# Recognition of ribosomal protein bL9 by a minibinder

The target was bL9 from Actinomycetes, a protein of the large ribosomal subunit. The site spanned strands and loops bearing small or nonpolar residues, together with a helix that ran from a hydrophobic patch to a group of arginines. All structures and binding effects described here were computed, and however plausible, they remain predictions.

Target sequence: MKLILTADVDNLGAPGDTVEVKDGYGRNYLLPRGLAIVASRGAQKQVEGIRRAQEARRVRDLDHANELKQAIEGLSAVSLSVKTAGTGKLFGSVTQSDVAAAIKAAGGPVIDKRSIELPKSHIKSTGKHTIAVHLHPDVTAKFDLQVDAAAS

Starting binder, 92 residues: SDEEEELFREFYRLLRSGNSKFSKLAARLLYKYQEKGDLEKYEKAFKRFVRIMEKVIEEEKDEERKASYQLYLNFLKIQHEQYLEMLRREAQ

The two are predicted to dock like this:
Amino acid sequence: MKLILTADVDNLGAPGDTVEVKDGYGRNYLLPRGLAIVASRGAQKQVEGIRRAQEARRVRDLDHANELKQAIEGLSAVSLSVKTAGTGKLFGSVTQSDVAAAIKAAGGPVIDKRSIELPKSHIKSTGKHTIAVHLHPDVTAKFDLQVDAAAS
Amino acid sequence: SDEEEELFREFYRLLRSGNSKFSKLAARLLYKYQEKGDLEKYEKAFKRFVRIMEKVIEEEKDEERKASYQLYLNFLKIQHEQYLEMLRREAQ
Repeated sequence: MKLILTADVDNLGAPGDTVEVKDGYGRNYLLPRGLAIVASRGAQKQVEGIRRAQEARRVRDLDHANELKQAIEGLSAVSLSVKTAGTGKLFGSVTQSDVAAAIKAAGGPVIDKRSIELPKSHIKSTGKHTIAVHLHPDVTAKFDLQVDAAAS
Repeated sequence: SDEEEELFREFYRLLRSGNSKFSKLAARLLYKYQEKGDLEKYEKAFKRFVRIMEKVIEEEKDEERKASYQLYLNFLKIQHEQYLEMLRREAQ
């Protein structure tokens, strides 16, 4: 019998897959447990359309994240100027908003500031700091942020 | 029944937590009524699962999880249509 899986089934497939199984396995195990539905022509067409739309969205989201990564990592210089106490220490710390603005000012893309990973101790000194931007579960951009002392 | 109400509460809780075991709860109840030939109870349970799914989908902010729930809602509706078609064929 032909079935469409509605859940992951070991050694058989994933949700939305059409599978051919022995009638006993389908009728006495897969269907009663809600692990599959009957793969009628209408059901297959409906599920195929839904899966195609979901996959196209996944590809666009990943492609967009990779484009942002390339744009960020392609920047020649990302810097910001802050006021210091004269010893190289900052009066405050560099925020996610400051870094997002620095990326944009360097010609980079507009990104969600919450994607920016700052060091646990925060940025509290001048110099070069490596910053990570989490654009997707599978895509992270890394760049060096130059923190300079502002002229008084 | 009290047991059925507990099942619907657990279904909602599993959906909200992202636990995929919610489908086993729905399948168990719907299959029970399908096996007994109790169309009235099947329809009532089905409509309630749909209402819960629609509420959770509307509230869900994680787009990947939302898409997964929309797919499952369609599976649930297709399964319902297949059950009704089976009943019509048996009545002829």

The binder engaged the target mainly through helix 4 (positions 63 to 82 at the interface), assisted by A27 and Y31 in helix 2. Each mutant was built from, and compared with, the incumbent, meaning the best design up to that point. Mutations always refer to the binder.

## L71R

Binder L71 rested against target I50. Replacing it with arginine was predicted to weaken binding, and the mutant could not be placed reliably on the target. A charged group was probably a poor partner for the isoleucine, particularly on a helix already rich in arginine.

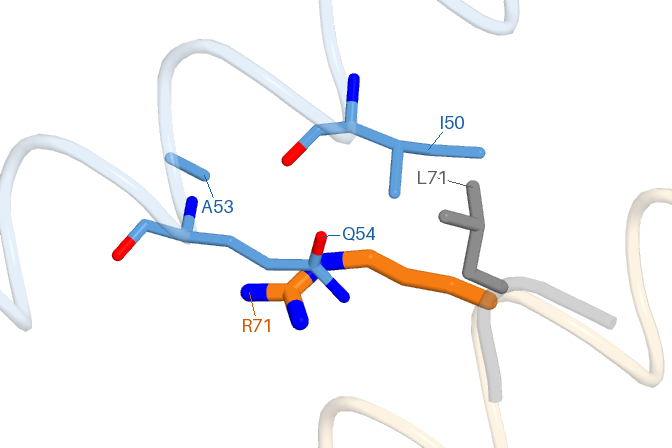
L71R overlaid on the incumbent's pose near target I50 and Q54, with the old side chain gray, the new one orange and target residues blue. Dashes in these pictures mark polar contacts in a single prediction; some don't hold up in repeat predictions, and the text doesn't count them.

## Y31R, N74I and Q82N

Binder Y31 lay against target P32, and N74 against target I50, while Q82 touched target V38 and hydrogen-bonded to its backbone. The triple mutant was inferior by the score and had no dependable binding mode. Asparagine may have been too short to reach that backbone, but any of the mutations could have been responsible.

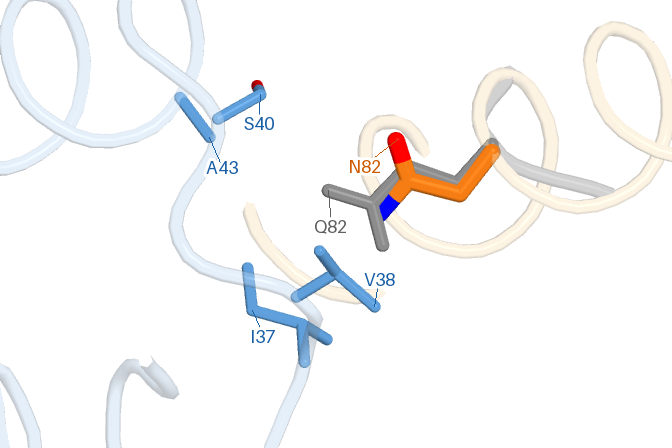
Q82N overlaid on the incumbent's pose beside target I37, V38 and A43.

## A27I, N74L and F75Q

Binder A27 contacted target G34, N74 met target I50, and F75 covered target T6 and V47. Together these mutations were expected to reduce affinity, and the geometry of the complex became uncertain. Trading a large nonpolar ring for an amide was one plausible cost, though it was not tested alone.

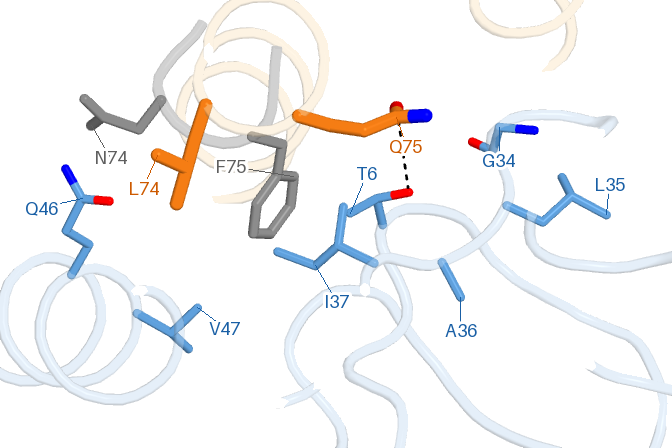
F75Q and N74L with target T6, I37, Q46 and V47.

## A27E, L71S and I78Q

These mutations replaced the binder residues facing target G34 (A27), target I50 (L71), and target I37 and Q46 (I78). Predicted binding weakened, with no well-defined docking arrangement. Three nonpolar side chains had become polar or charged at once, which probably left too little hydrophobic surface to bury.

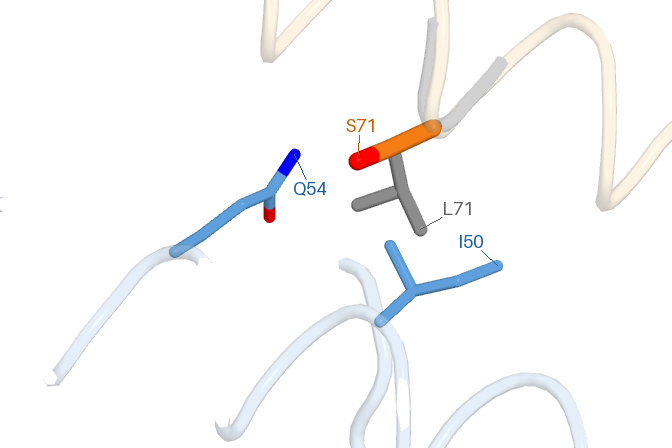
L71S overlaid on the incumbent's pose next to target I50 and Q54.

## E63A, L71I and I78F

Binder E63 formed a salt bridge with target R57, L71 touched target I50, and I78 touched target I37 and Q46. The score marked this mutant as inferior, and its position on the target was unresolved. Positions 71 and 78 stayed hydrophobic, so altered shape, the missing carboxylate or both may have mattered.

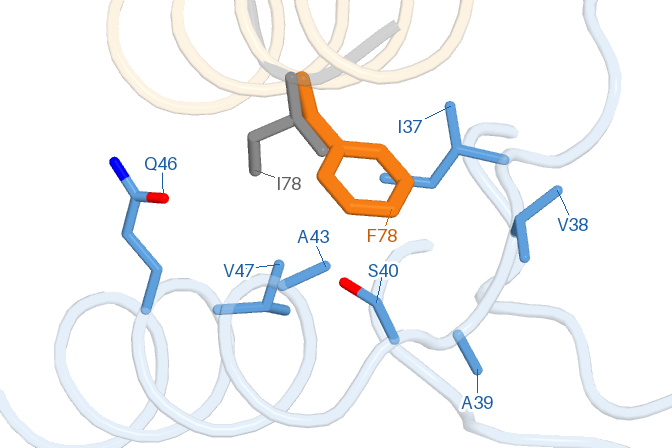
I78F overlaid on the incumbent's pose among target I37, A43, Q46 and V47.

## S23Q

Binder S23, in helix 2, had no consistent contact with the target. Glutamine here was expected to enhance affinity, and the mutant became the incumbent. The longer side chain only grazed target T6 and A7, while binder E63 came near the like-charged target D61. These contacts did not readily explain the gain.

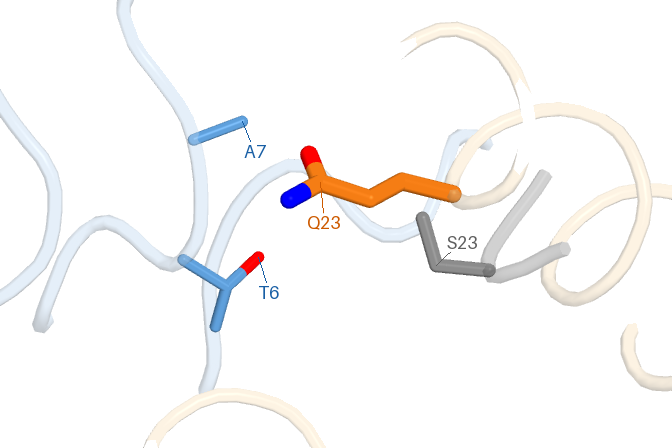
S23Q beside target T6 and A7.

## I78S

In the new incumbent, binder I78 nestled among target I37, A43 and Q46. Serine was predicted to weaken binding greatly, and no trustworthy pose emerged. As a single mutation, this tied the loss to position 78. A small hydroxyl-bearing side chain presumably could not fill the largely nonpolar space that isoleucine had occupied.

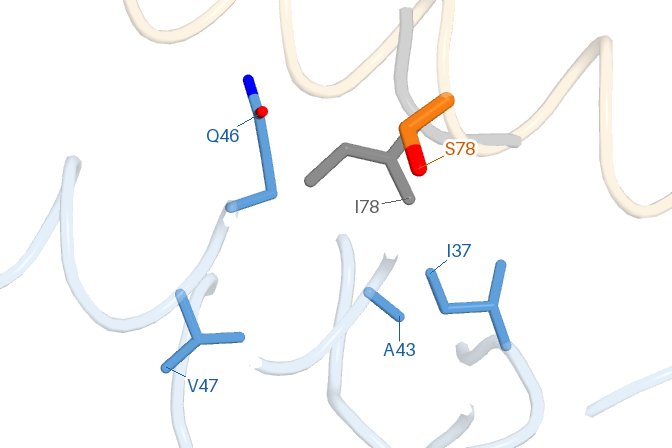
I78S facing target I37, A43, Q46 and V47.

## Y31F and N74L

Binder Y31 sat on target P32, and N74 on target I50. The double mutant was far superior by the score and took over as incumbent.

F31 kept the proline contact, while L74 reached target Q46 and V47 as well as I50. Binder E64 gained a salt bridge with target R58, and E63 no longer lay close to target D61. Leucine probably suited the nonpolar helix face better than an amide did, although its contribution could not be separated from that of Y31F. N74L had also appeared in an inferior mutant with A27I and F75Q, so it did not guarantee a gain.

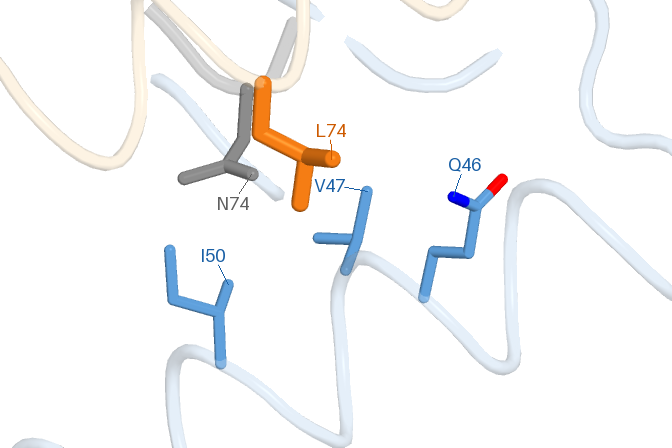
N74L against target Q46, V47 and I50.

## Q70D and Q82L

Binder Q70 skimmed target I50, Q54 and R57, and Q82 held its hydrogen bond to the backbone of target V38. A large reduction in affinity was expected for this pair, which yielded no credible docked structure. Leucine could not supply that side-chain hydrogen bond, and aspartate may have been too short to engage target R57.

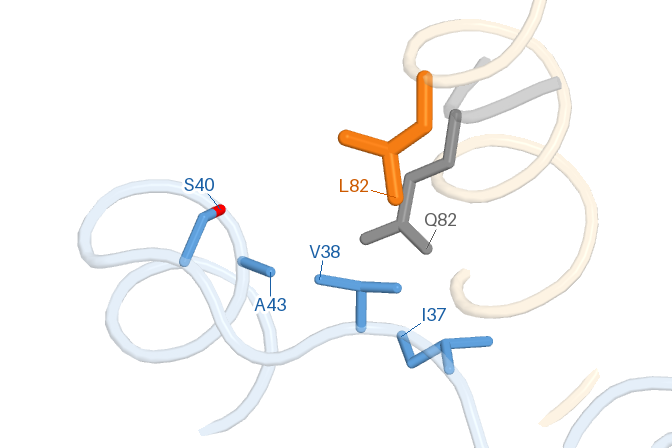
Q82L near target I37, V38, S40 and A43.

## E64F, L71M and F75M

Binder E64 paired with target R58, and L71 lightly brushed target V47, I50, R51 and Q54. Binder F75 lay across target T6, P15, G16 and V47. The mutant proved far inferior by the score.

Contacts nevertheless remained plentiful. F64 leaned on target Q54, R57 and R58, M71 on target G16, V47, I50 and R51, and M75 on target T6, G16, I37 and V47. Binder Q23 and K24 also pressed against target A7. The salt bridge was gone, however, as was the backbone hydrogen bond from binder A67 to target Q54. Added packing by flexible methionines and an aromatic ring apparently did not repay those losses.

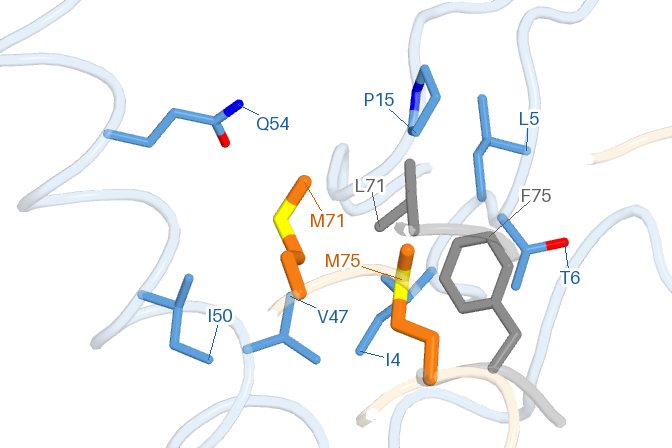
F75M and L71M with target T6, P15, V47 and I50.

## A67T, F75N and Q82K

Binder A67 and Q82 made hydrogen bonds involving the backbone, with target Q54 and V38 respectively, and F75 covered target T6, P15, G16 and V47. The combination was predicted to weaken binding substantially.

The binder shifted on the target. T67 hydrogen-bonded to target Q54, and N75 to target T6 and the G34 backbone, but K82 found no lasting partner. Binder F31 left target P32, and L74 left target V47 and I50. The new polar bonds seemed a poor exchange for the lost nonpolar packing.

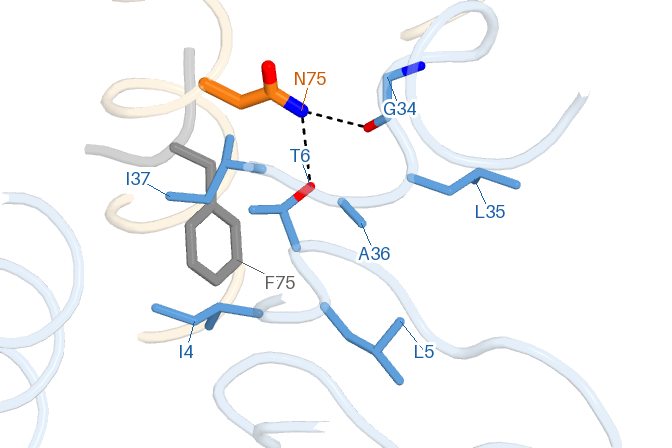
F75N with target T6, G34 and I37.

## A27M, Q70E and Q79M

Binder A27 made only glancing contact with target P32, R33 and G34, as did Q70 with target I50, Q54 and R57. Binder Q79 rested on target I37. These mutations were predicted to strengthen binding, and all three passed into the new incumbent.

M27 settled against target G34, and M79 spread over target T6, G34 and I37. E70 formed a hydrogen bond with target Q54 and a salt bridge with target R57. Binder F31 and K66 gained contacts with target R33 and R57 respectively, though F75 lost target V47 and E63 again neared target D61. Fuller nonpolar coverage and a carboxylate with longer reach than aspartate were both plausible contributors, but neither was isolated.

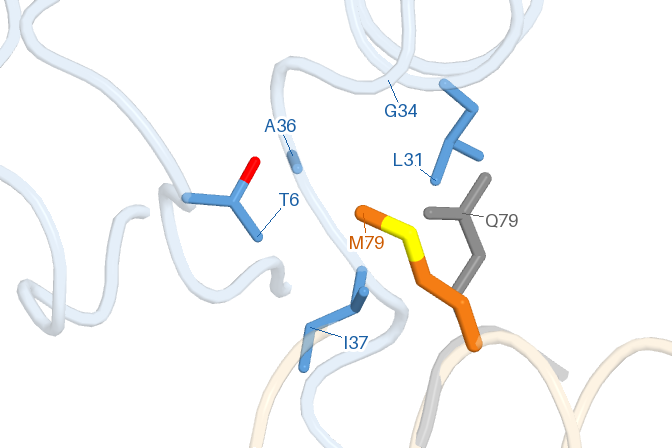
Q79M beside target T6, G34 and I37.

## L74T and I78W

Binder L74 contacted target Q46, V47 and I50, next to I78 on target I37, A43 and Q46. Affinity was expected to fall sharply with these mutations, and the mutant lacked a reliable placement. Threonine probably covered less of the hydrophobic patch, while tryptophan may have been too bulky for the space at 78.

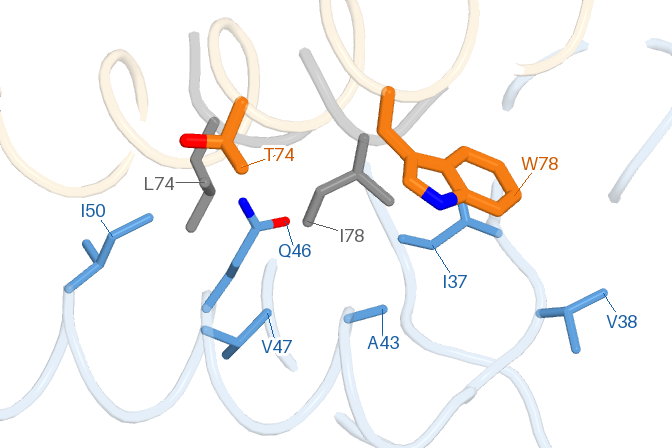
I78W and L74T with target I37, A43, Q46, V47 and I50.

## A67S

Binder A67 lay against target Q54 and hydrogen-bonded to it through the backbone. Serine left predicted binding essentially unchanged and was not adopted. It preserved both interactions and added hydrogen bonds to target R57 and R58. Such bonds may have done little more than replace those the groups would otherwise make with water.

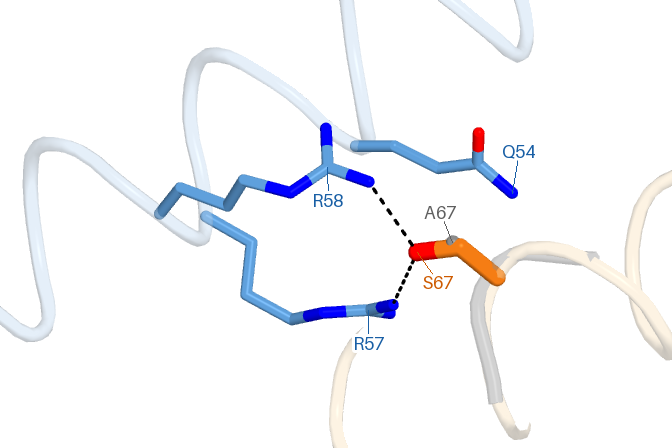
A67S near target Q54, R57 and R58.

## F31A and F75L

Binder F31 covered target P32, R33 and G34, and F75 covered target T6, P15 and G16. By the score the mutant was comparable to the incumbent, which was retained.

A31 scarcely reached target P32, while L75 kept target T6 and P15. Binder L71 lost target P15 and L74 lost target V47, but Q23 gained packing against target A7 and a hydrogen bond to the target D8 backbone. Neither aromatic ring appeared indispensable, although the new contacts may have masked a cost.

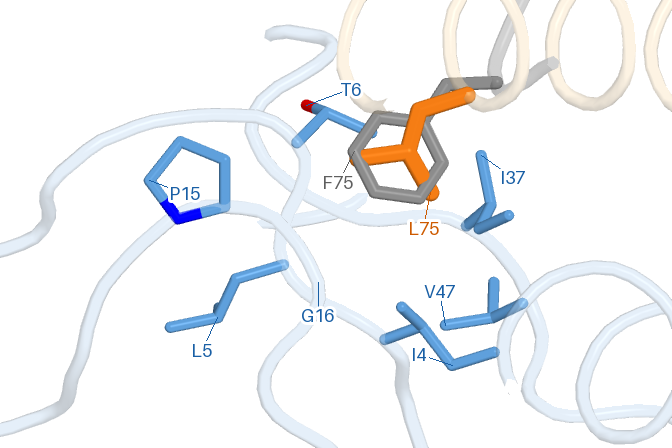
F75L with target T6, P15 and G16.

## E70Y and F75Y

Binder E70 bonded to target Q54 and R57, and F75 faced target T6, P15 and G16. The two tyrosines were predicted to weaken binding markedly, leaving the complex poorly defined. The first removed the charge needed for a salt bridge, and the second may have pushed a hydroxyl into a closely packed surface. Their effects were not separated.

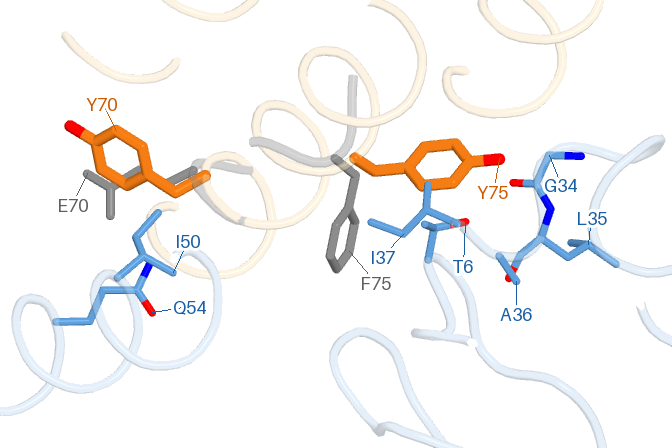
F75Y and E70Y overlaid on the incumbent's pose near target T6, G34, I37, I50 and Q54.

## The resulting design

The best design overall carried S23Q, A27M, Y31F, Q70E, N74L and Q79M. It was far superior to the starting binder by the score, and its interface was predicted with confidence.

Final binder: SDEEEELFREFYRLLRSGNSKFQKLAMRLLFKYQEKGDLEKYEKAFKRFVRIMEKVIEEEKDEERKASYELYLLFLKIMHEQYLEMLRREAQ

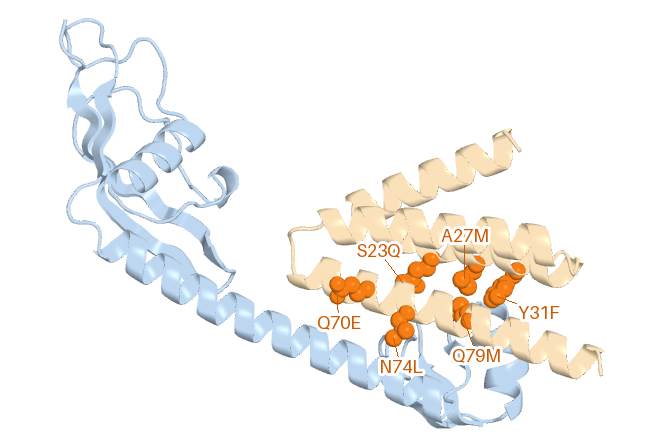
The final complex, with the target pale blue, the binder pale orange and side chains that differ from the start shown as orange spheres.

## What the target favored

The predictions favored a hydrophobic face on binder helix 4: leucine at 74 against target Q46, V47 and I50, isoleucine at 78 against target I37 and A43, and phenylalanine or leucine at 75 over target T6 and P15. Leucine was preferred at 71, and methionine at 79 and 27 accompanied a gain near target G34. The firmest evidence concerned I78 and L71, each of which was changed alone at a predicted cost.

Polar residues flanked this face. The preferred arrangement had glutamate at 70 and 63 toward the target's arginines, a small residue at 67 beside target Q54, and glutamine at 82 reaching the target V38 backbone. In helix 2, glutamine at 23 helped for unclear reasons, and position 31 seemed not to need a ring.

The predictions disfavored polar or charged replacements within the hydrophobic face, aromatic bulk at 78, and loss of Q82, although much of this evidence came from combined mutations. Extra contacts alone did not ensure stronger predicted binding.